A glutamate on one of the target's loops is held from several sides by the starting nanobody, through backbone bonding and through salt bridges from framework arginines. The target is a UTRA domain-containing protein from Streptomyces.

Target sequence: MTAGEPVLRRSRVYRDEHTHAVISHSTSWIPASFAEQLPELVMGKRLSGGTSIDVITRHTGRPVAQRFSSMWARITTPADAGTLEIPEDARAAVIVLTVRVVDTNGMTIEYGVDVGGPGSRWAKEESVG

Starting nanobody: QVQLVESGGGLVQAGASLRLSCAASGSTIFFTDDEMGWYRQAPGKQRELVAAIILGDGDTNYADSVKGRFTISRDRAKNMVYLQMNSLKPEDTAVYYCNFNREGPFSSINSWGQGTQVTVSS

The predicted pose of the binder on its target:
Amino acid sequence: MTAGEPVLRRSRVYRDEHTHAVISHSTSWIPASFAEQLPELVMGKRLSGGTSIDVITRHTGRPVAQRFSSMWARITTPADAGTLEIPEDARAAVIVLTVRVVDTNGMTIEYGVDVGGPGSRWAKEESVG
Amino acid sequence: QVQLVESGGGLVQAGASLRLSCAASGSTIFFTDDEMGWYRQAPGKQRELVAAIILGDGDTNYADSVKGRFTISRDRAKNMVYLQMNSLKPEDTAVYYCNFNREGPFSSINSWGQGTQVTVSS
């Protein structure tokens, strides 16, 4: 997305289904035009199309071509207290993950930032052959 | 990722009952807002929602055509989701698919089972 382009900001808290503890907090941004044309993206609904990306790519007819991801660590700040449900004075390491999703026309259709709570981990299973 | 295996389909007469099962497995932690559900697709038609359940609080959503006849439920200990289908009608004939859905840029999941055929004869 370009600077000054209208966007819709969305946030979501992920919780362990058993303990209800916060696992991570995600924020994503999508072009506002998609939110206007696809109201299900705003209402938090996803059942008929799966994910927001599925809904967008079905609408445009353009599949995802690339994902640009980054990951780094930082120490929590007081701003994390509400979103991660940790003490305001906590000083703990968290993992930040970002992703930029680009379709086959080179258009960025979503940018996301995920902050994993203290003690969370990111893991990937990969087949190599 | 989440692997889904359906079972319980078959051929029955109108008015009968069937219970579909979906086993979910994988290395993924399940979140409170994760959703599992059943969709169906009849020949020549688009896939449609039948019933869905939110894993954390058990909130359910049903298609109008099945309300009062079908019940979705979950066994959290076994990671199983069930669809109890009562008072089956010929129009319920379809392939029934289990779905697991999670929204998010890194953790987004939209997994489907292979489907199980339900055929209701008049």

That glutamate is Glu17, with both chains numbered sequentially rather than by an antibody scheme. The binder's CDR1 lies along target residues Tyr14 to Glu17, while CDR3 reaches the strands bearing Arg10 and Leu97 and the helix around Ser52. Every structure and outcome here is computed, and none is measured.

The first mutant combines N61T in CDR2, where Asn61 has no steady contact, with S108K in CDR3, where Ser108 rests on the target's Thr51. It is predicted to strengthen binding and becomes the working design. Thr61 also finds no partner, but Lys108 lies along the target's Thr51 and Ile53 and forms a salt bridge with Glu110, despite the like charge of Arg10 nearby. That bridge is the likelier source of the gain, though neither swap is isolated.

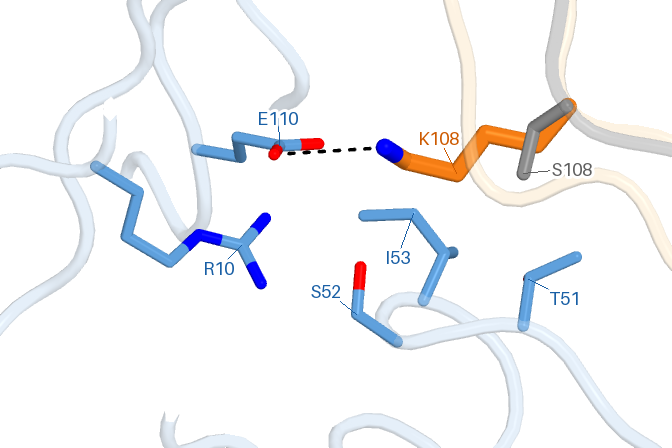
S108K, with the old side chain gray, the new one orange, and target residues Arg10, Thr51, Ile53 and Glu110 blue. The close-ups each come from a single predicted structure, whose polar contacts are dashed; a bond that most other predictions lack is treated as absent in the text.

Next come L55I, E103Y, P105M and N110H. Leu55 grazes the target's Glu17, Glu103 bonds to Arg10 and Ser52, Pro105 sits against Tyr14, Ser24 and Asp114, and Asn110 hydrogen-bonds to Gly49 and Asp54. The mutant falls far behind in the prediction. The pose shifts, Met105 moves toward the target's Ser26, and neither Tyr103 nor His110 keeps the old polar bonds, which probably helped position CDR3.

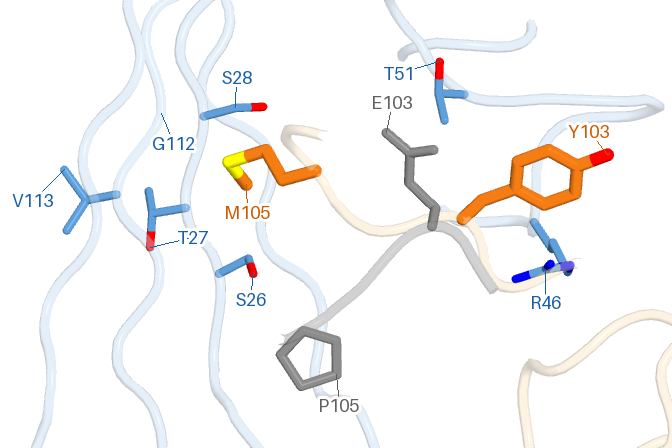
P105M and E103Y near target Ser26, Ser28 and Thr51, with the old binder laid onto the new pose.

N101L replaces a CDR3 asparagine that hydrogen-bonds to the backbone of the target's Gly50. The swap is computed to be favorable and is kept. Leu101 covers the target's Gly49, Gly50 and Thr51, and the binder's Asp59 and Thr61 now bond to Arg46. Glycines leave a loop's surface open, so a nonpolar cover may be worth more here than the hydrogen bond.

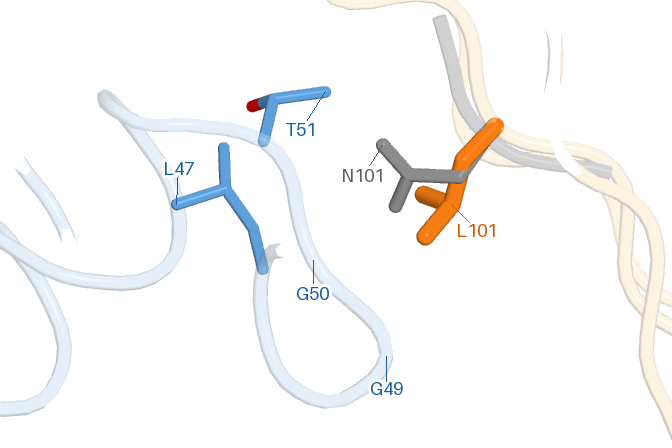
N101L beside target Gly49, Gly50 and Thr51.

I29F, D33G, L55S and T61P arrive together. Ile29 and Leu55 only brush the target's Asp16 and Glu17, respectively, while Asp33 pairs with Arg12 and Thr61 bonds to Arg46. The set is predicted to weaken binding greatly. Ser55 gains a hydrogen bond to Glu17, but Phe29, Gly33 and Pro61 hold nothing steadily. Releasing both target arginines is a plausible cause.

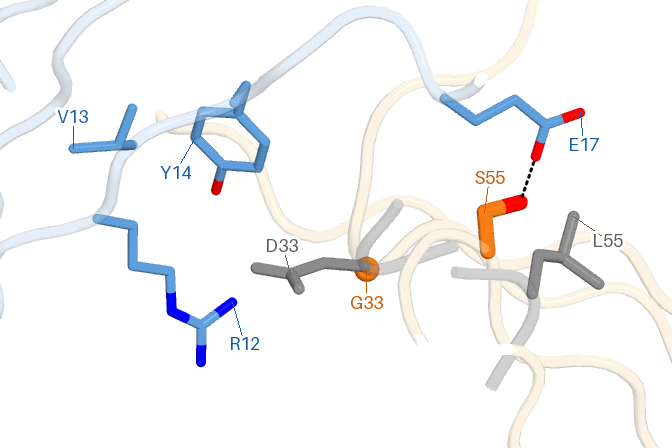
D33G and L55S with target Arg12, Tyr14 and Glu17.

Another mutant carries D59S, T61N, G104T and K108S. Asp59 pairs with the target's Lys45, Thr61 bonds to Arg46, Gly104 skims Tyr14, and Lys108 bridges to Glu110. It is computed to be strongly unfavorable. Asn61 and Thr104 settle against the target's Leu47 and Tyr14, but the serines cannot replace the salt bridges, and the binder's Glu103 trades Arg10 for Arg12. The lost charge pairs probably outweigh the new packing.

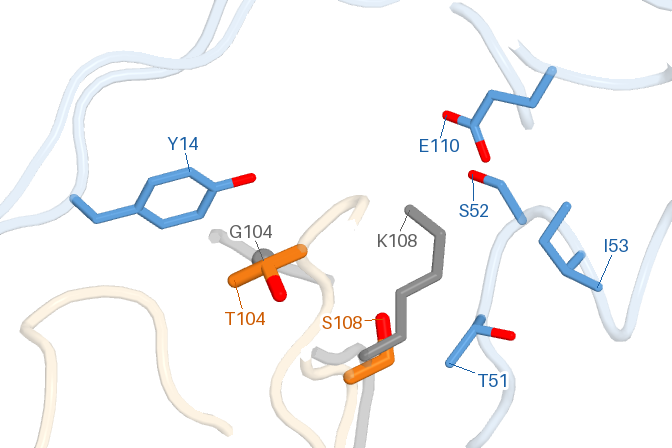
K108S and G104T with target Tyr14, Thr51, Ile53 and Glu110.

T61D alone changes the threonine that bonds to and leans on the target's Arg46. It comes out behind in the prediction. An acid might seem a natural partner for arginine, yet Asp61 hardly reaches it. Extra negative charge may sit poorly beside the binder's Asp57 and Asp59.

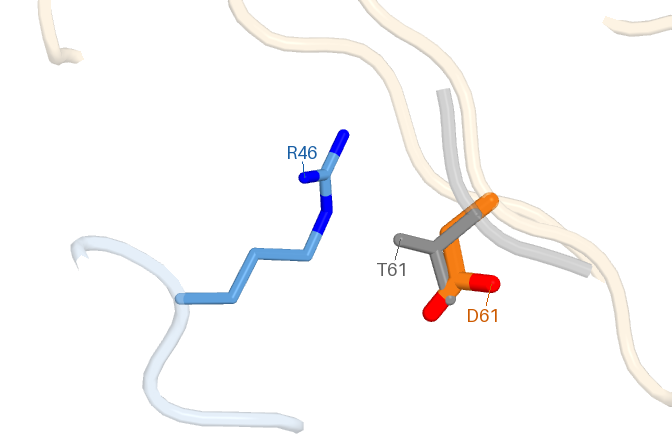
T61D next to target Arg46.

T61N puts a neutral amide in place of the same threonine, Arg46's hydrogen-bond partner. Predicted binding is about unchanged, and Thr61 stays. Asn61 rests on the target arginine without the bond, suggesting that the bond itself is dispensable.

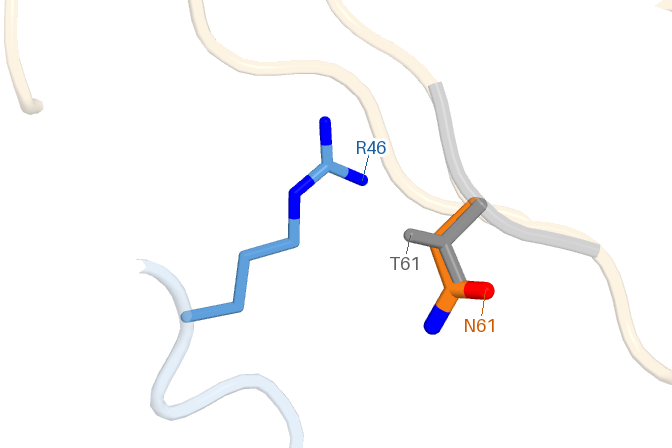
T61N next to target Arg46.

D33Y, A52K, D57K and K108T follow. Asp33 and Lys108 form salt bridges with the target's Arg12 and Glu110, while Ala52 and Asp57 lightly touch Arg46 and Lys45. This mutant trails by a wide margin in the prediction. Tyr33 lies on target residues Arg12 to Tyr14 and Lys52 bonds to the Arg46 backbone, but Lys57 and Thr108 contribute little contact. Losing the bridges while bringing lysines toward a positive loop likely explains the drop.

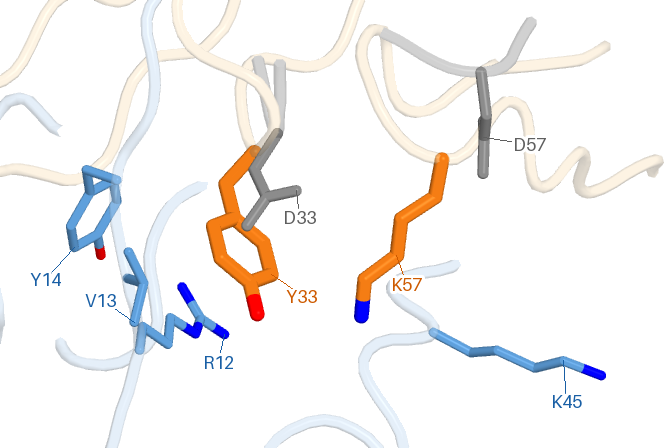
D33Y and D57K with target Arg12, Tyr14 and Lys45.

G104F adds a ring where the binder's glycine scarcely meets the target's Tyr14. The swap is predicted to weaken binding. Phe104 does pack against the target's Tyr14, Ser24 and Asp114, but the salt bridges from Asp33 to Arg12 and from Glu103 to Arg10 disappear. Bulk here seems to buy local contact by disturbing its neighbors.

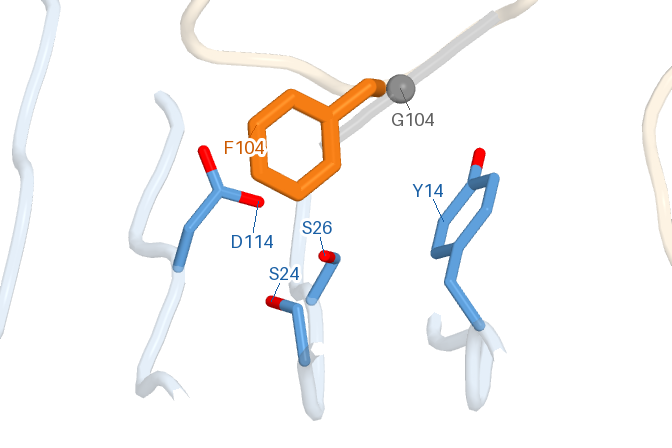
G104F among target Tyr14, Ser24 and Asp114.

F106I exchanges a ring that lies on the target's Leu97, Asp114 and Trp122, with a backbone bond to Asp114. This is computed to be unfavorable. Ile106 keeps Leu97 and reaches Val99, but loses Trp122 and the backbone bond, and the binder's Pro105 slides away from Ser24. The pocket appears to prefer a broad aromatic face to a branched chain.

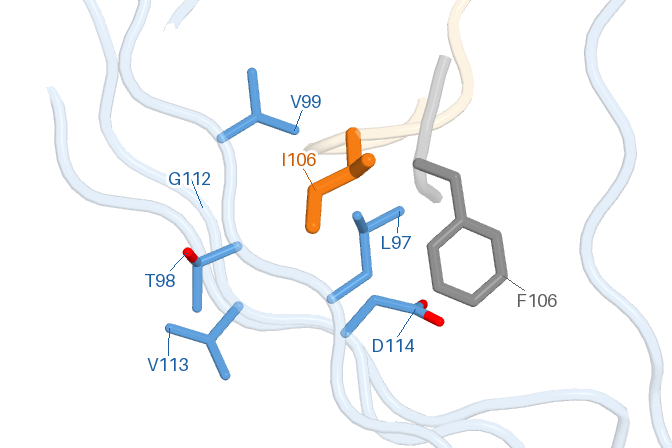
F106I near target Leu97, Val99 and Asp114, with the old binder laid onto the new pose.

T61N returns alongside S107G, changing the threonine on the target's Arg46 and a serine that grazes Trp122. The prediction hardly moves, and neither swap is kept. Asn61 turns to the target's Leu47 and Gly107 has no steady partner, so the serine apparently adds little.

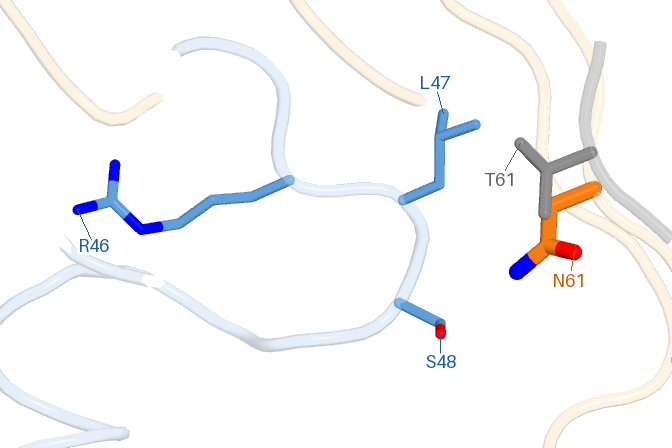
T61N with target Arg46, Leu47 and Ser48.

A52Q, I54Y, G104I and N110Y each enlarge a binder residue. Ala52 and Gly104 barely meet the target's Arg46 and Tyr14, Ile54 lies against Lys45 and Arg46, and Asn110 bonds to Gly49 and Asp54. The mutant is computed to be highly unfavorable. No reliable pose emerges, so crowding is only a guess and no one swap can be blamed.

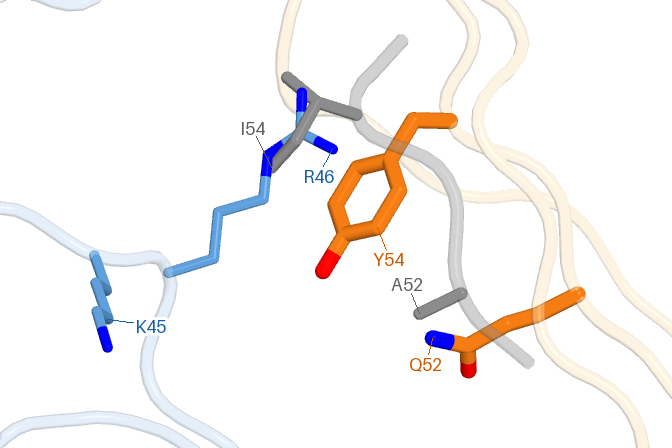
I54Y and A52Q with target Lys45 and Arg46.

T60Q lengthens a CDR2 residue in glancing contact with the target's Arg46. It comes out level in the prediction and is set aside. Gln60 is just as peripheral, which probably explains the indifference.

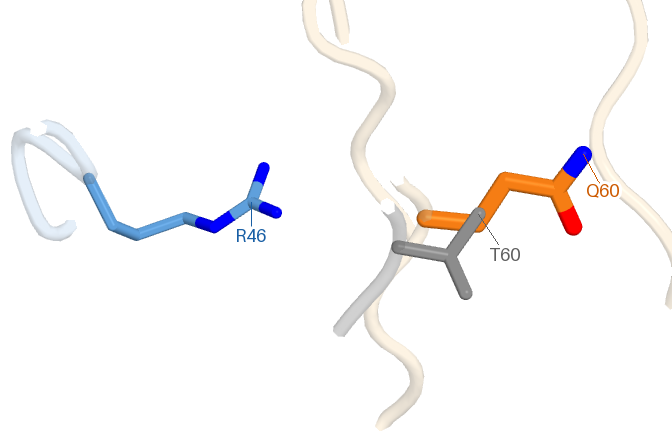
T60Q near target Arg46.

E35W, T61E, G104V and I109L are tried as a group. Glu35 and Thr61 contact the target's Arg46, while Gly104 and Ile109 brush Tyr14 and Thr51. The group is predicted to weaken binding. Trp35 stays on Arg46, Glu61 moves to Lys45, Val104 meets Tyr14 and Trp122, and Leu109 remains marginal. The binder's Glu103 again loses Arg10, echoing G104F, although the acid at 61 could also contribute.

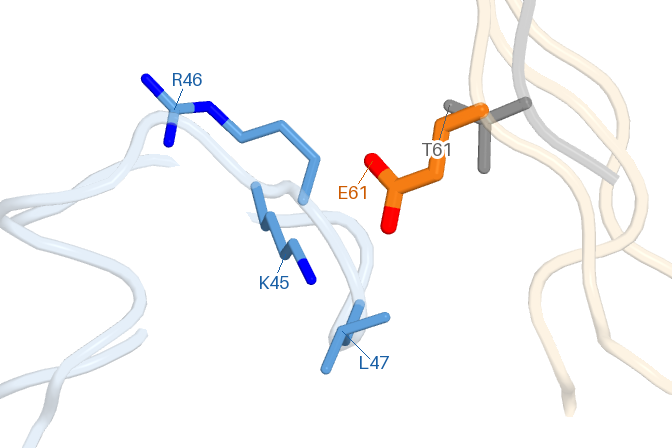
T61E with target Lys45, Arg46 and Leu47.

F31Y and L55F are combined with T61N and S107G. Phe31 lies on the target's Tyr14, Arg15 and Ile23, Thr61 bonds to Arg46, and Leu55 and Ser107 graze Glu17 and Trp122. The mutant comes out ahead in the prediction and becomes the working design. Tyr31 keeps Arg15 and Ile23, Phe55 and Gly107 make only light contact, and the binder's Asn61 and Glu35 settle on the target's Leu47, with Glu35 also bonding to the Ser48 backbone. Since T61N with S107G was neutral, one or both aromatic swaps probably matter, but their own contacts do not explain why.

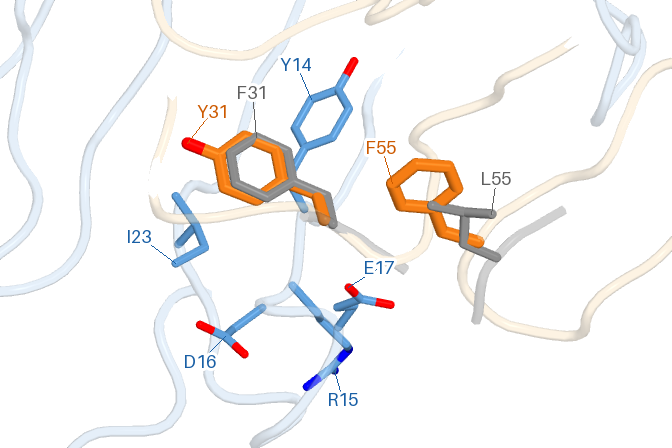
F31Y and L55F with target Tyr14, Arg15, Glu17 and Ile23.

This is the best design overall, carrying F31Y, L55F, N101L, S107G and S108K, with position 61 back at asparagine. It has a confidently modelled interface and is predicted to bind far better than the start.

Final nanobody: QVQLVESGGGLVQAGASLRLSCAASGSTIFYTDDEMGWYRQAPGKQRELVAAIIFGDGDTNYADSVKGRFTISRDRAKNMVYLQMNSLKPEDTAVYYCNFLREGPFGKINSWGQGTQVTVSS

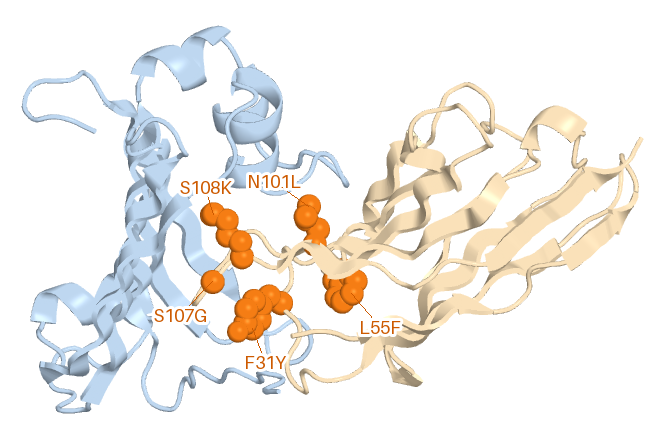
The final complex, with the target pale blue, the binder pale orange, and side chains that differ from the start as orange spheres.

For this target, the predictions favor matched charges around a few nonpolar contacts. Binder positions 33 and 103 suit acids facing the target's Arg12 and Arg10, positions 57 and 59 suit acids facing Lys45, and 108 suits a lysine reaching Glu110, though the evidence for these comes from combined swaps. The target's Glu17 stays held by the CDR1 backbone and by Arg74 and Arg76, none of which is tested directly. Single swaps support leucine at 101 over the target's glycine loop, phenylalanine at 106 against Leu97 and Trp122, glycine at 104, and threonine or asparagine at 61. Aromatics at 31 and 55 are favored more tentatively. The predictions argue against bulk at 104, an acid at 61, and giving up salt bridges for extra packing.